Q: The target is an SCP2 domain-containing protein from Alphaproteobacteria.

Target sequence: MGDAHAHAGAAAFEGRMDISGSGFWDLLVAAAADDADLCGKAAHARACAFAVRIDDAQHLLEFHRGVLARLEGKDLTGIRFSISGPRSEWEKVITGAIPYARAINVFHGRLRVEGDALSVLWMTPALWQLWRVSARLVGGIGHG

Starting binder: MFEKLEKIINQLEDYPDLRFFLLYTLRKVEKQYKQGLESVSKITYEELKKLIKKPIKEFKQDQKNQ

A model of the two together, with the target as the first chain:
Amino acid sequence: MGDAHAHAGAAAFEGRMDISGSGFWDLLVAAAADDADLCGKAAHARACAFAVRIDDAQHLLEFHRGVLARLEGKDLTGIRFSISGPRSEWEKVITGAIPYARAINVFHGRLRVEGDALSVLWMTPALWQLWRVSARLVGGIGHG
Amino acid sequence: MFEKLEKIINQLEDYPDLRFFLLYTLRKVEKQYKQGLESVSKITYEELKKLIKKPIKEFKQDQKNQ
Repeated sequence: MGDAHAHAGAAAFEGRMDISGSGFWDLLVAAAADDADLCGKAAHARACAFAVRIDDAQHLLEFHRGVLARLEGKDLTGIRFSISGPRSEWEKVITGAIPYARAINVFHGRLRVEGDALSVLWMTPALWQLWRVSARLVGGIGHG
Repeated sequence: MFEKLEKIINQLEDYPDLRFFLLYTLRKVEKQYKQGLESVSKITYEELKKLIKKPIKEFKQDQKNQ
């Protein structure tokens, strides 16, 4: 596991794997709809909206009755929790290079989970599966 | 009820990342519970125990499936 040199070069390759872009998150939402395990883990009667923050970029998402969807713009009053951190840590989670649990470990990880603690617990199994879906999505792009 | 749950989480000796996340999150639930927040103040011990044990079970299963 190289440190500064190796991760800088890989992270700079843009265009197809821009996890800060809305296009990636649209693809992830579509992939999530096809994952039965995720749909089952997210099958709550109540909607649960959350924010993914990658450096200065923000993506608002909502699980409702097993379906992941993007929220347009202004609905911050409904956000139950956020997951925030640097792009480099998010890339590791989204590609499956590290487990989500490692990234949100308050002592060692670089992602911070803030907000309604009960909603965080409710959504943890679905979030775990979502990042497995993202790893499959990323592994399929360009490797077909 | 929180002390019993901390004991359960602390038995995760082989999964320290999950243990620290769950402990930290449980302490936030406890704080919110003691503050009387409506979303948390009516949760029962059995409900909270289920919420904590489900991620543990799934994390362990993921490690076995490689």

All structures and outcomes here are computed predictions rather than measurements.

Relative to the starting binder, is Gln32Asn predicted to bind more tightly or more loosely?

A: Neither; its predicted affinity is about the same. Gln32, on the binder's second helix, only grazes the target from Gly115 to Leu118, and the shorter asparagine makes no lasting contact, so there is probably little to lose. The starting binder remains the current lead.

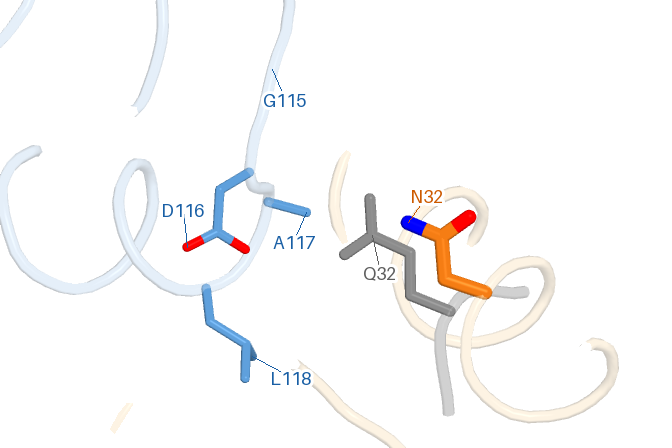
Gln32Asn beside target Gly115 to Leu118, with the old side chain gray, the new one orange and target residues blue. Dashes in these pictures mark polar contacts in a single prediction; the text follows the consensus of the predictions, so the two can differ.

Q: Is Leu22Arg expected to bind worse than the current lead?

A: Yes, far worse, with no reliable placement on the target. Leu22, in the second helix, hardly reaches target Leu121, so lost contact explains little. A charge here may disturb the binder's own packing.

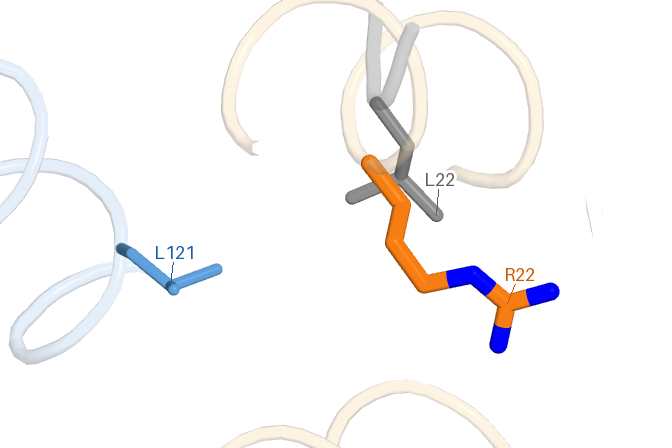
Leu22Arg near target Leu121.

Q: What does Lys28Met/Gln32Ala do to predicted binding strength?

A: It drops sharply, and the complex becomes uncertain. In the lead, these second-helix residues lightly brush the target between Val113 and Leu118. Both edits remove polar groups, but such faint contacts don't account for the drop, and neither edit can be blamed alone.

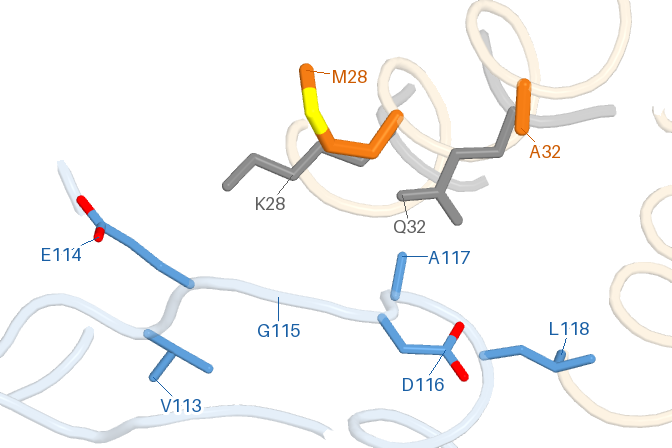
Lys28Met/Gln32Ala laid onto the earlier design's pose, with target Val113 to Leu118.

Q: Is Thr25Leu modelled as a tighter or a looser binder than the current lead?

A: Tighter, and it becomes the current lead. Thr25, in the second helix, rests against target Leu121, while leucine reaches Val120 as well. A larger, nonpolar side chain plausibly suits this greasy face of a target helix. Binder Tyr24 also gains a hydrogen bond to the backbone of target Val113, and binder Val29 meets target Leu118.

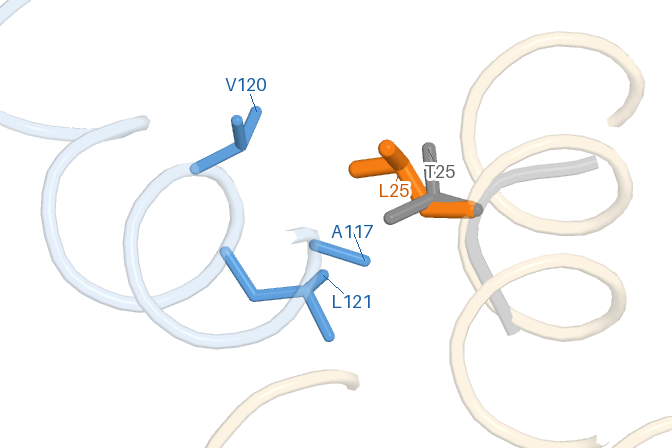
Thr25Leu with target Ala117, Val120 and Leu121.

Q: Does Gln32Leu bind worse than the current lead in the predictions?

A: Yes, worse. In this lead, Gln32 hydrogen-bonds to the backbone of target Gly115. A leucine side chain cannot do that and finds no stable contact instead. That bond is absent from the starting design, which may be why asparagine is tolerated there.

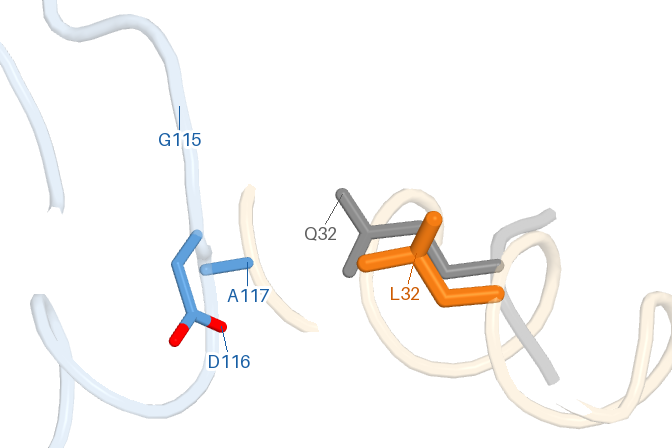
Gln32Leu beside target Gly115, Asp116 and Ala117.

Q: How does Asp17Ile/Phe20Trp affect computed binding strength?

A: It falls steeply, leaving no trustworthy pose. In the lead's second helix, Asp17 sits against target Ala101 and Arg102 and hydrogen-bonds to Asn105, while Phe20 lies on the target loop at Asn105 and Phe107. Lost polarity, added bulk or both could be responsible.

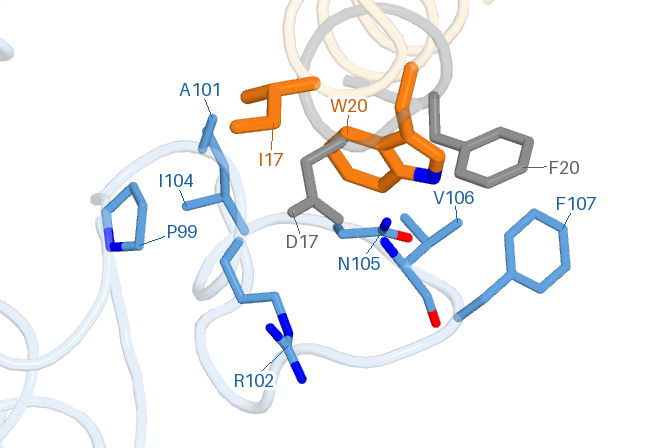
Asp17Ile/Phe20Trp laid onto the earlier design's pose, with target residues including Arg102, Asn105 and Phe107.

Q: Should Tyr24Ala bind more tightly or more loosely, according to the predictions?

A: Neither, so the lead is unchanged. Alanine gives up the tyrosine's hydrogen bond to target Val113 and most of its packing on Val106. New contacts, binder Phe20 with target His108 and binder Leu25 with target Ala117, may compensate.

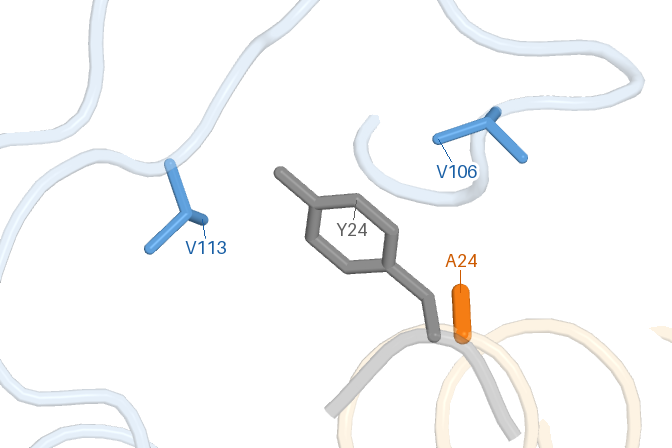
Tyr24Ala with target Val106 and Val113.

Q: Is Leu18Met predicted to be worse at binding than the current lead?

A: No, they're comparable, and leucine stays. Either residue leans from the second helix onto target Trp128, as suits two nonpolar side chains of similar size.

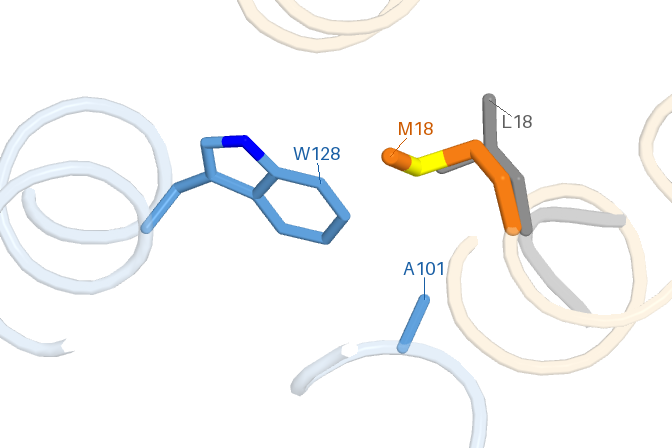
Leu18Met with target Ala101 and Trp128.

Q: What is the expected effect of Asp17Trp on binding strength?

A: A large decrease, with no dependable binding pose. The small, acidic Asp17 lies by the target's positive Arg102 and hydrogen-bonds to Asn105. A bulky, uncharged ring probably fits this polar spot badly, and here the single edit is enough to cause the loss.

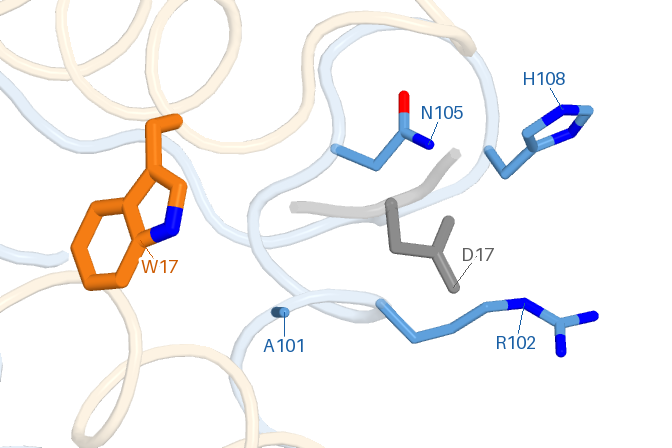
Asp17Trp laid onto the earlier design's pose, with target Ala101, Arg102, Asn105 and His108.

Q: Is Leu51Ala/Lys54Phe/Asp62Gln computed to be tighter or looser than the current lead?

A: Tighter, and all three edits, which lie in the third helix, are carried forward. Ala51 keeps leucine's contacts with target Leu121 and Trp122. Phe54 lies against target Pro125 as lysine does, and aromatic rings often pack well on proline. Gln62 replaces a salt bridge to target Arg132 with a hydrogen bond. Which edit supplies the gain is unresolved.

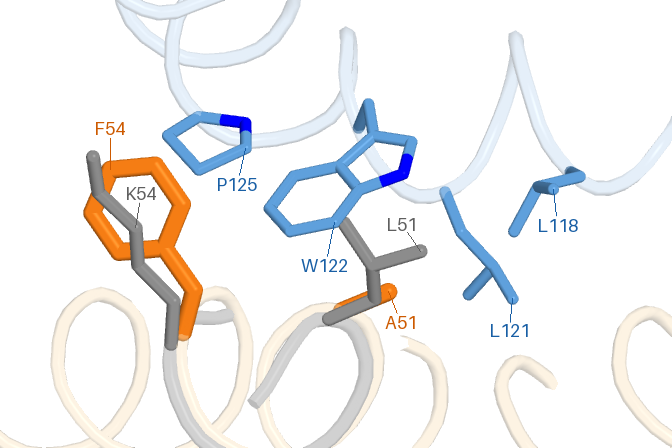
Leu51Ala and Lys54Phe with target Leu118, Leu121, Trp122 and Pro125.

Q: Is Phe20Gly expected to bind worse than the current lead?

A: No, better, and it takes over as the lead. The ring's packing on target Asn105 and Phe107 gives way to a hydrogen bond between the backbones of Gly20 and target Val106. Binder Arg19 now reaches target Phe107, and binder Leu23 reaches both Val106 and Phe107. Removing the side chain seems to let the helix settle closer to this loop.

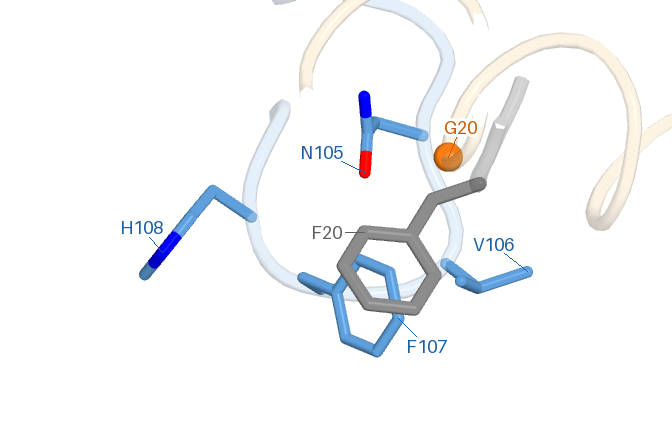
Phe20Gly with target Asn105, Val106, Phe107 and His108.

Q: How does predicted binding strength respond to Asp17Trp/Tyr24His?

A: It decreases. Trp17 holds no consistent contact, forfeiting aspartate's salt bridge to target Arg102 and its hydrogen bond to Asn105. His24 touches only target Val106, whereas tyrosine also spans Ile104, Asn105, Arg112 and Val113. Binder Gly20 loses its backbone bond too. Asp17Trp is a likely contributor given its earlier result, though histidine's share is unknown.

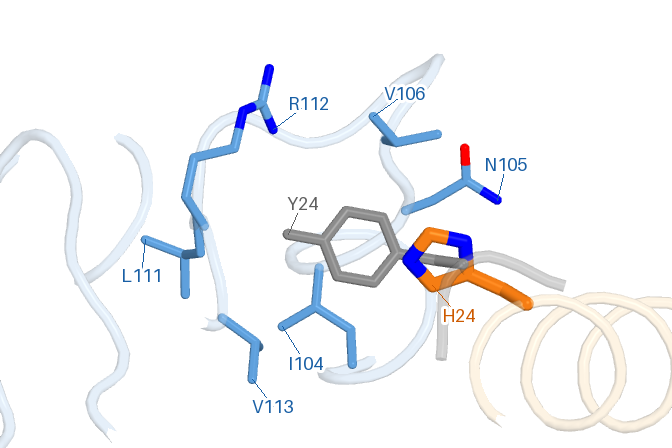
Tyr24His with target residues including Ile104, Val106 and Val113.

Q: Is Arg19Gln/Val29Tyr/Leu48Ile modelled as tighter or looser than the current lead?

A: Looser. Gln19 only skims target Phe107, on which arginine packs. Tyr29 keeps valine's contact with target Leu118 but not Ala117. Ile48, in the third helix, loses leucine's faint touch on target Leu118 and Leu121. Any of these losses could contribute.

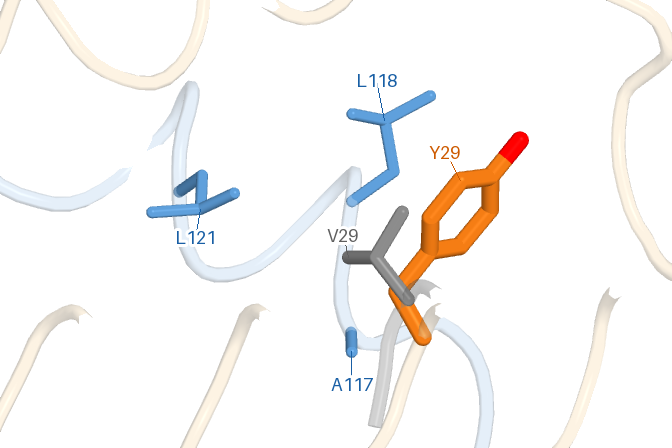
Val29Tyr with target Ala117, Leu118 and Leu121.

Q: Does Lys50Met come out worse at binding in the predictions?

A: No, it's comparable, and lysine is kept. Both side chains just graze target Trp122 from the third helix, so the swap changes little at the interface.

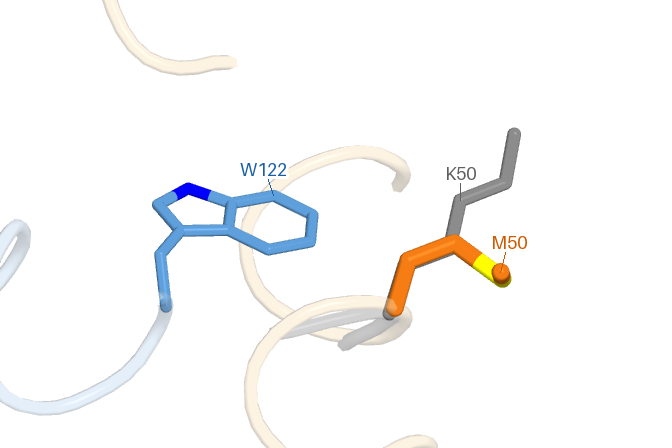
Lys50Met near target Trp122.

Q: What happens to computed binding strength with Asp17Leu/Pro55Glu/Glu58Arg?

A: It drops a long way, and the binder can't be placed with confidence. Leu17 removes the charge that pairs with target Arg102. In the third helix, Glu55 puts a charge where proline rests on target Thr124, and Arg58 puts a positive group where glutamate forms a salt bridge with target Lys41. Each is a plausible cause, and their shares can't be separated.

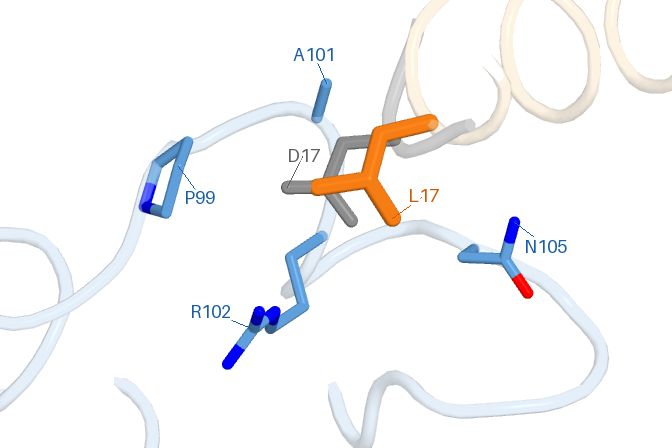
Asp17Leu with target Pro99, Ala101, Arg102 and Asn105.

Q: Is Glu58Asp/Phe59Tyr predicted to bind more tightly or more loosely than the current lead?

A: More tightly, so it becomes the lead. Asp58 preserves the salt bridge to target Lys41 and the contact with Pro125, and Tyr59 lies on target Trp128 just as phenylalanine does. With the partners unchanged, the contacts don't explain the gain.

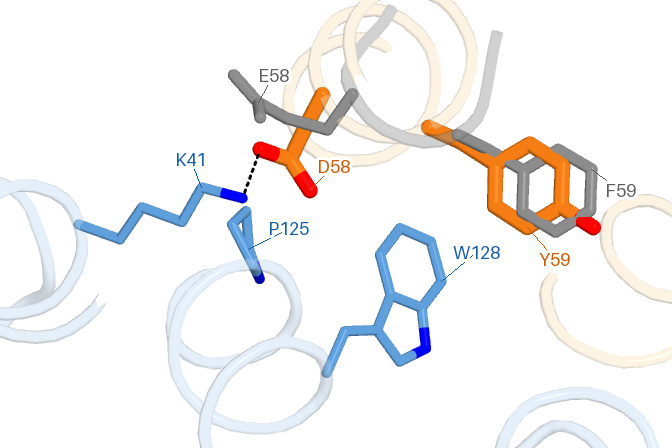
Glu58Asp/Phe59Tyr with target Lys41, Pro125 and Trp128.

Q: Is Tyr59Phe expected to be worse at binding than the current lead?

A: No, it's better, and it is carried forward. The ring stays on target Trp128, while binder Val40 picks up target Leu118 and binder Gln62 hydrogen-bonds to target Lys41. Restoring phenylalanine isolates Glu58Asp as the helpful edit of the previous pair. Perhaps the shorter acid holds its salt bridge with less flexibility.

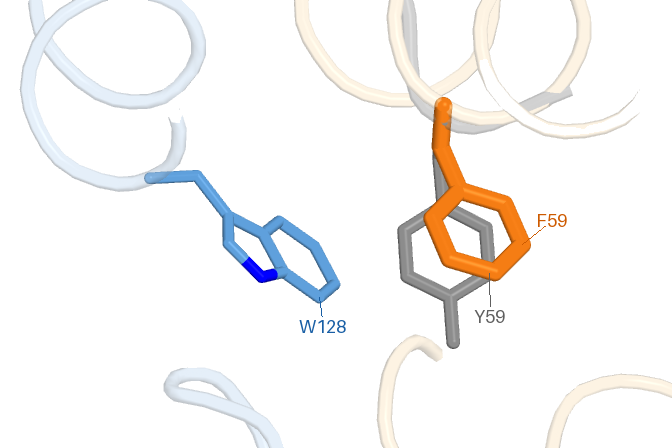
Tyr59Phe with target Trp128.

Q: What is the predicted impact of Pro16Leu/Tyr24Arg/Lys50Met on binding strength?

A: It decreases greatly. Position 16, early in the second helix, hardly touches target Asn105 either way. Arg24 hydrogen-bonds to the backbone of target Asn105 in place of Val113, and Met50 loosens the packing that lysine now has on target Trp122. Binder Leu23 and Arg27 also lose contacts with the target loop. Since Lys50Met alone is neutral in an earlier lead, the other two edits are likelier causes, but neither is isolated.

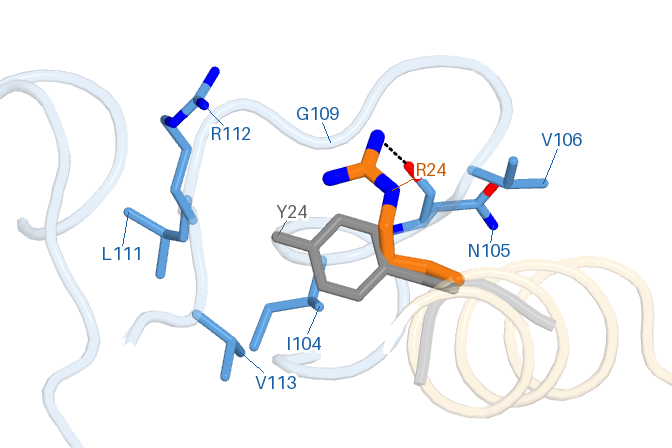
Tyr24Arg with target residues including Ile104, Asn105, Val106 and Val113.

Q: Which design is best overall?

A: The one reached with Tyr59Phe, which differs from the start by Phe20Gly/Thr25Leu/Leu51Ala/Lys54Phe/Glu58Asp/Asp62Gln. It is predicted to bind far better than the starting binder, with a confidently modelled interface.

Final sequence: MFEKLEKIINQLEDYPDLRGFLLYLLRKVEKQYKQGLESVSKITYEELKKAIKFPIKDFKQQQKNQ

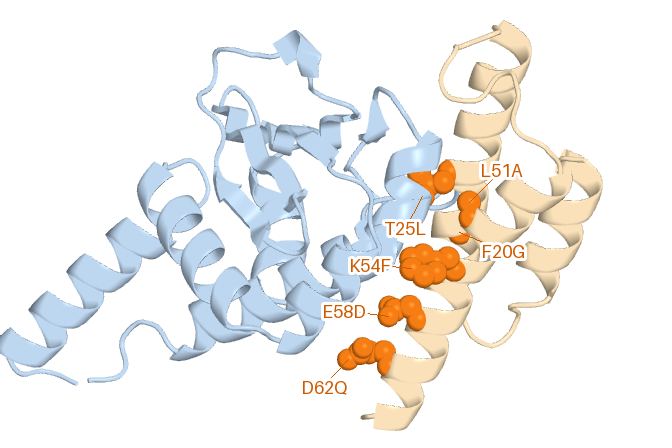
The whole final complex, with the target pale blue, the binder pale orange and side chains that differ from the start as orange spheres.

Q: What does this target want from a binder?

A: The predictions favor a nonpolar center with well-placed polar contacts around it. Binder Leu25, Val29, Val40, Ile43, Ala51 and Ile52 cover the target helix from Ala117 to Trp122, with leucine preferred to threonine at 25. Binder Phe21 packs on target Tyr100, Ala101, Ile104 and Thr124. Further along, binder Phe54 lies on target Trp122 and Pro125, and binder Phe59, preferred to tyrosine, lies on target Trp128.

At the target loop, glycine is favored at binder position 20, apparently allowing a backbone bond to Val106 while binder Arg19 and Leu23 meet Phe107. Binder Tyr24 spans this loop and the neighboring strand, although alanine is tolerated in an earlier lead.

Around the edges, the predictions favor aspartate at binder positions 17 and 58, facing target Arg102 and Lys41, and glutamine at 32 to bond with the target backbone. They argue against arginine at 22, leucine at 32 and large nonpolar residues at 17, where every variant that replaces the aspartate, alone or with other edits, is predicted to bind more weakly.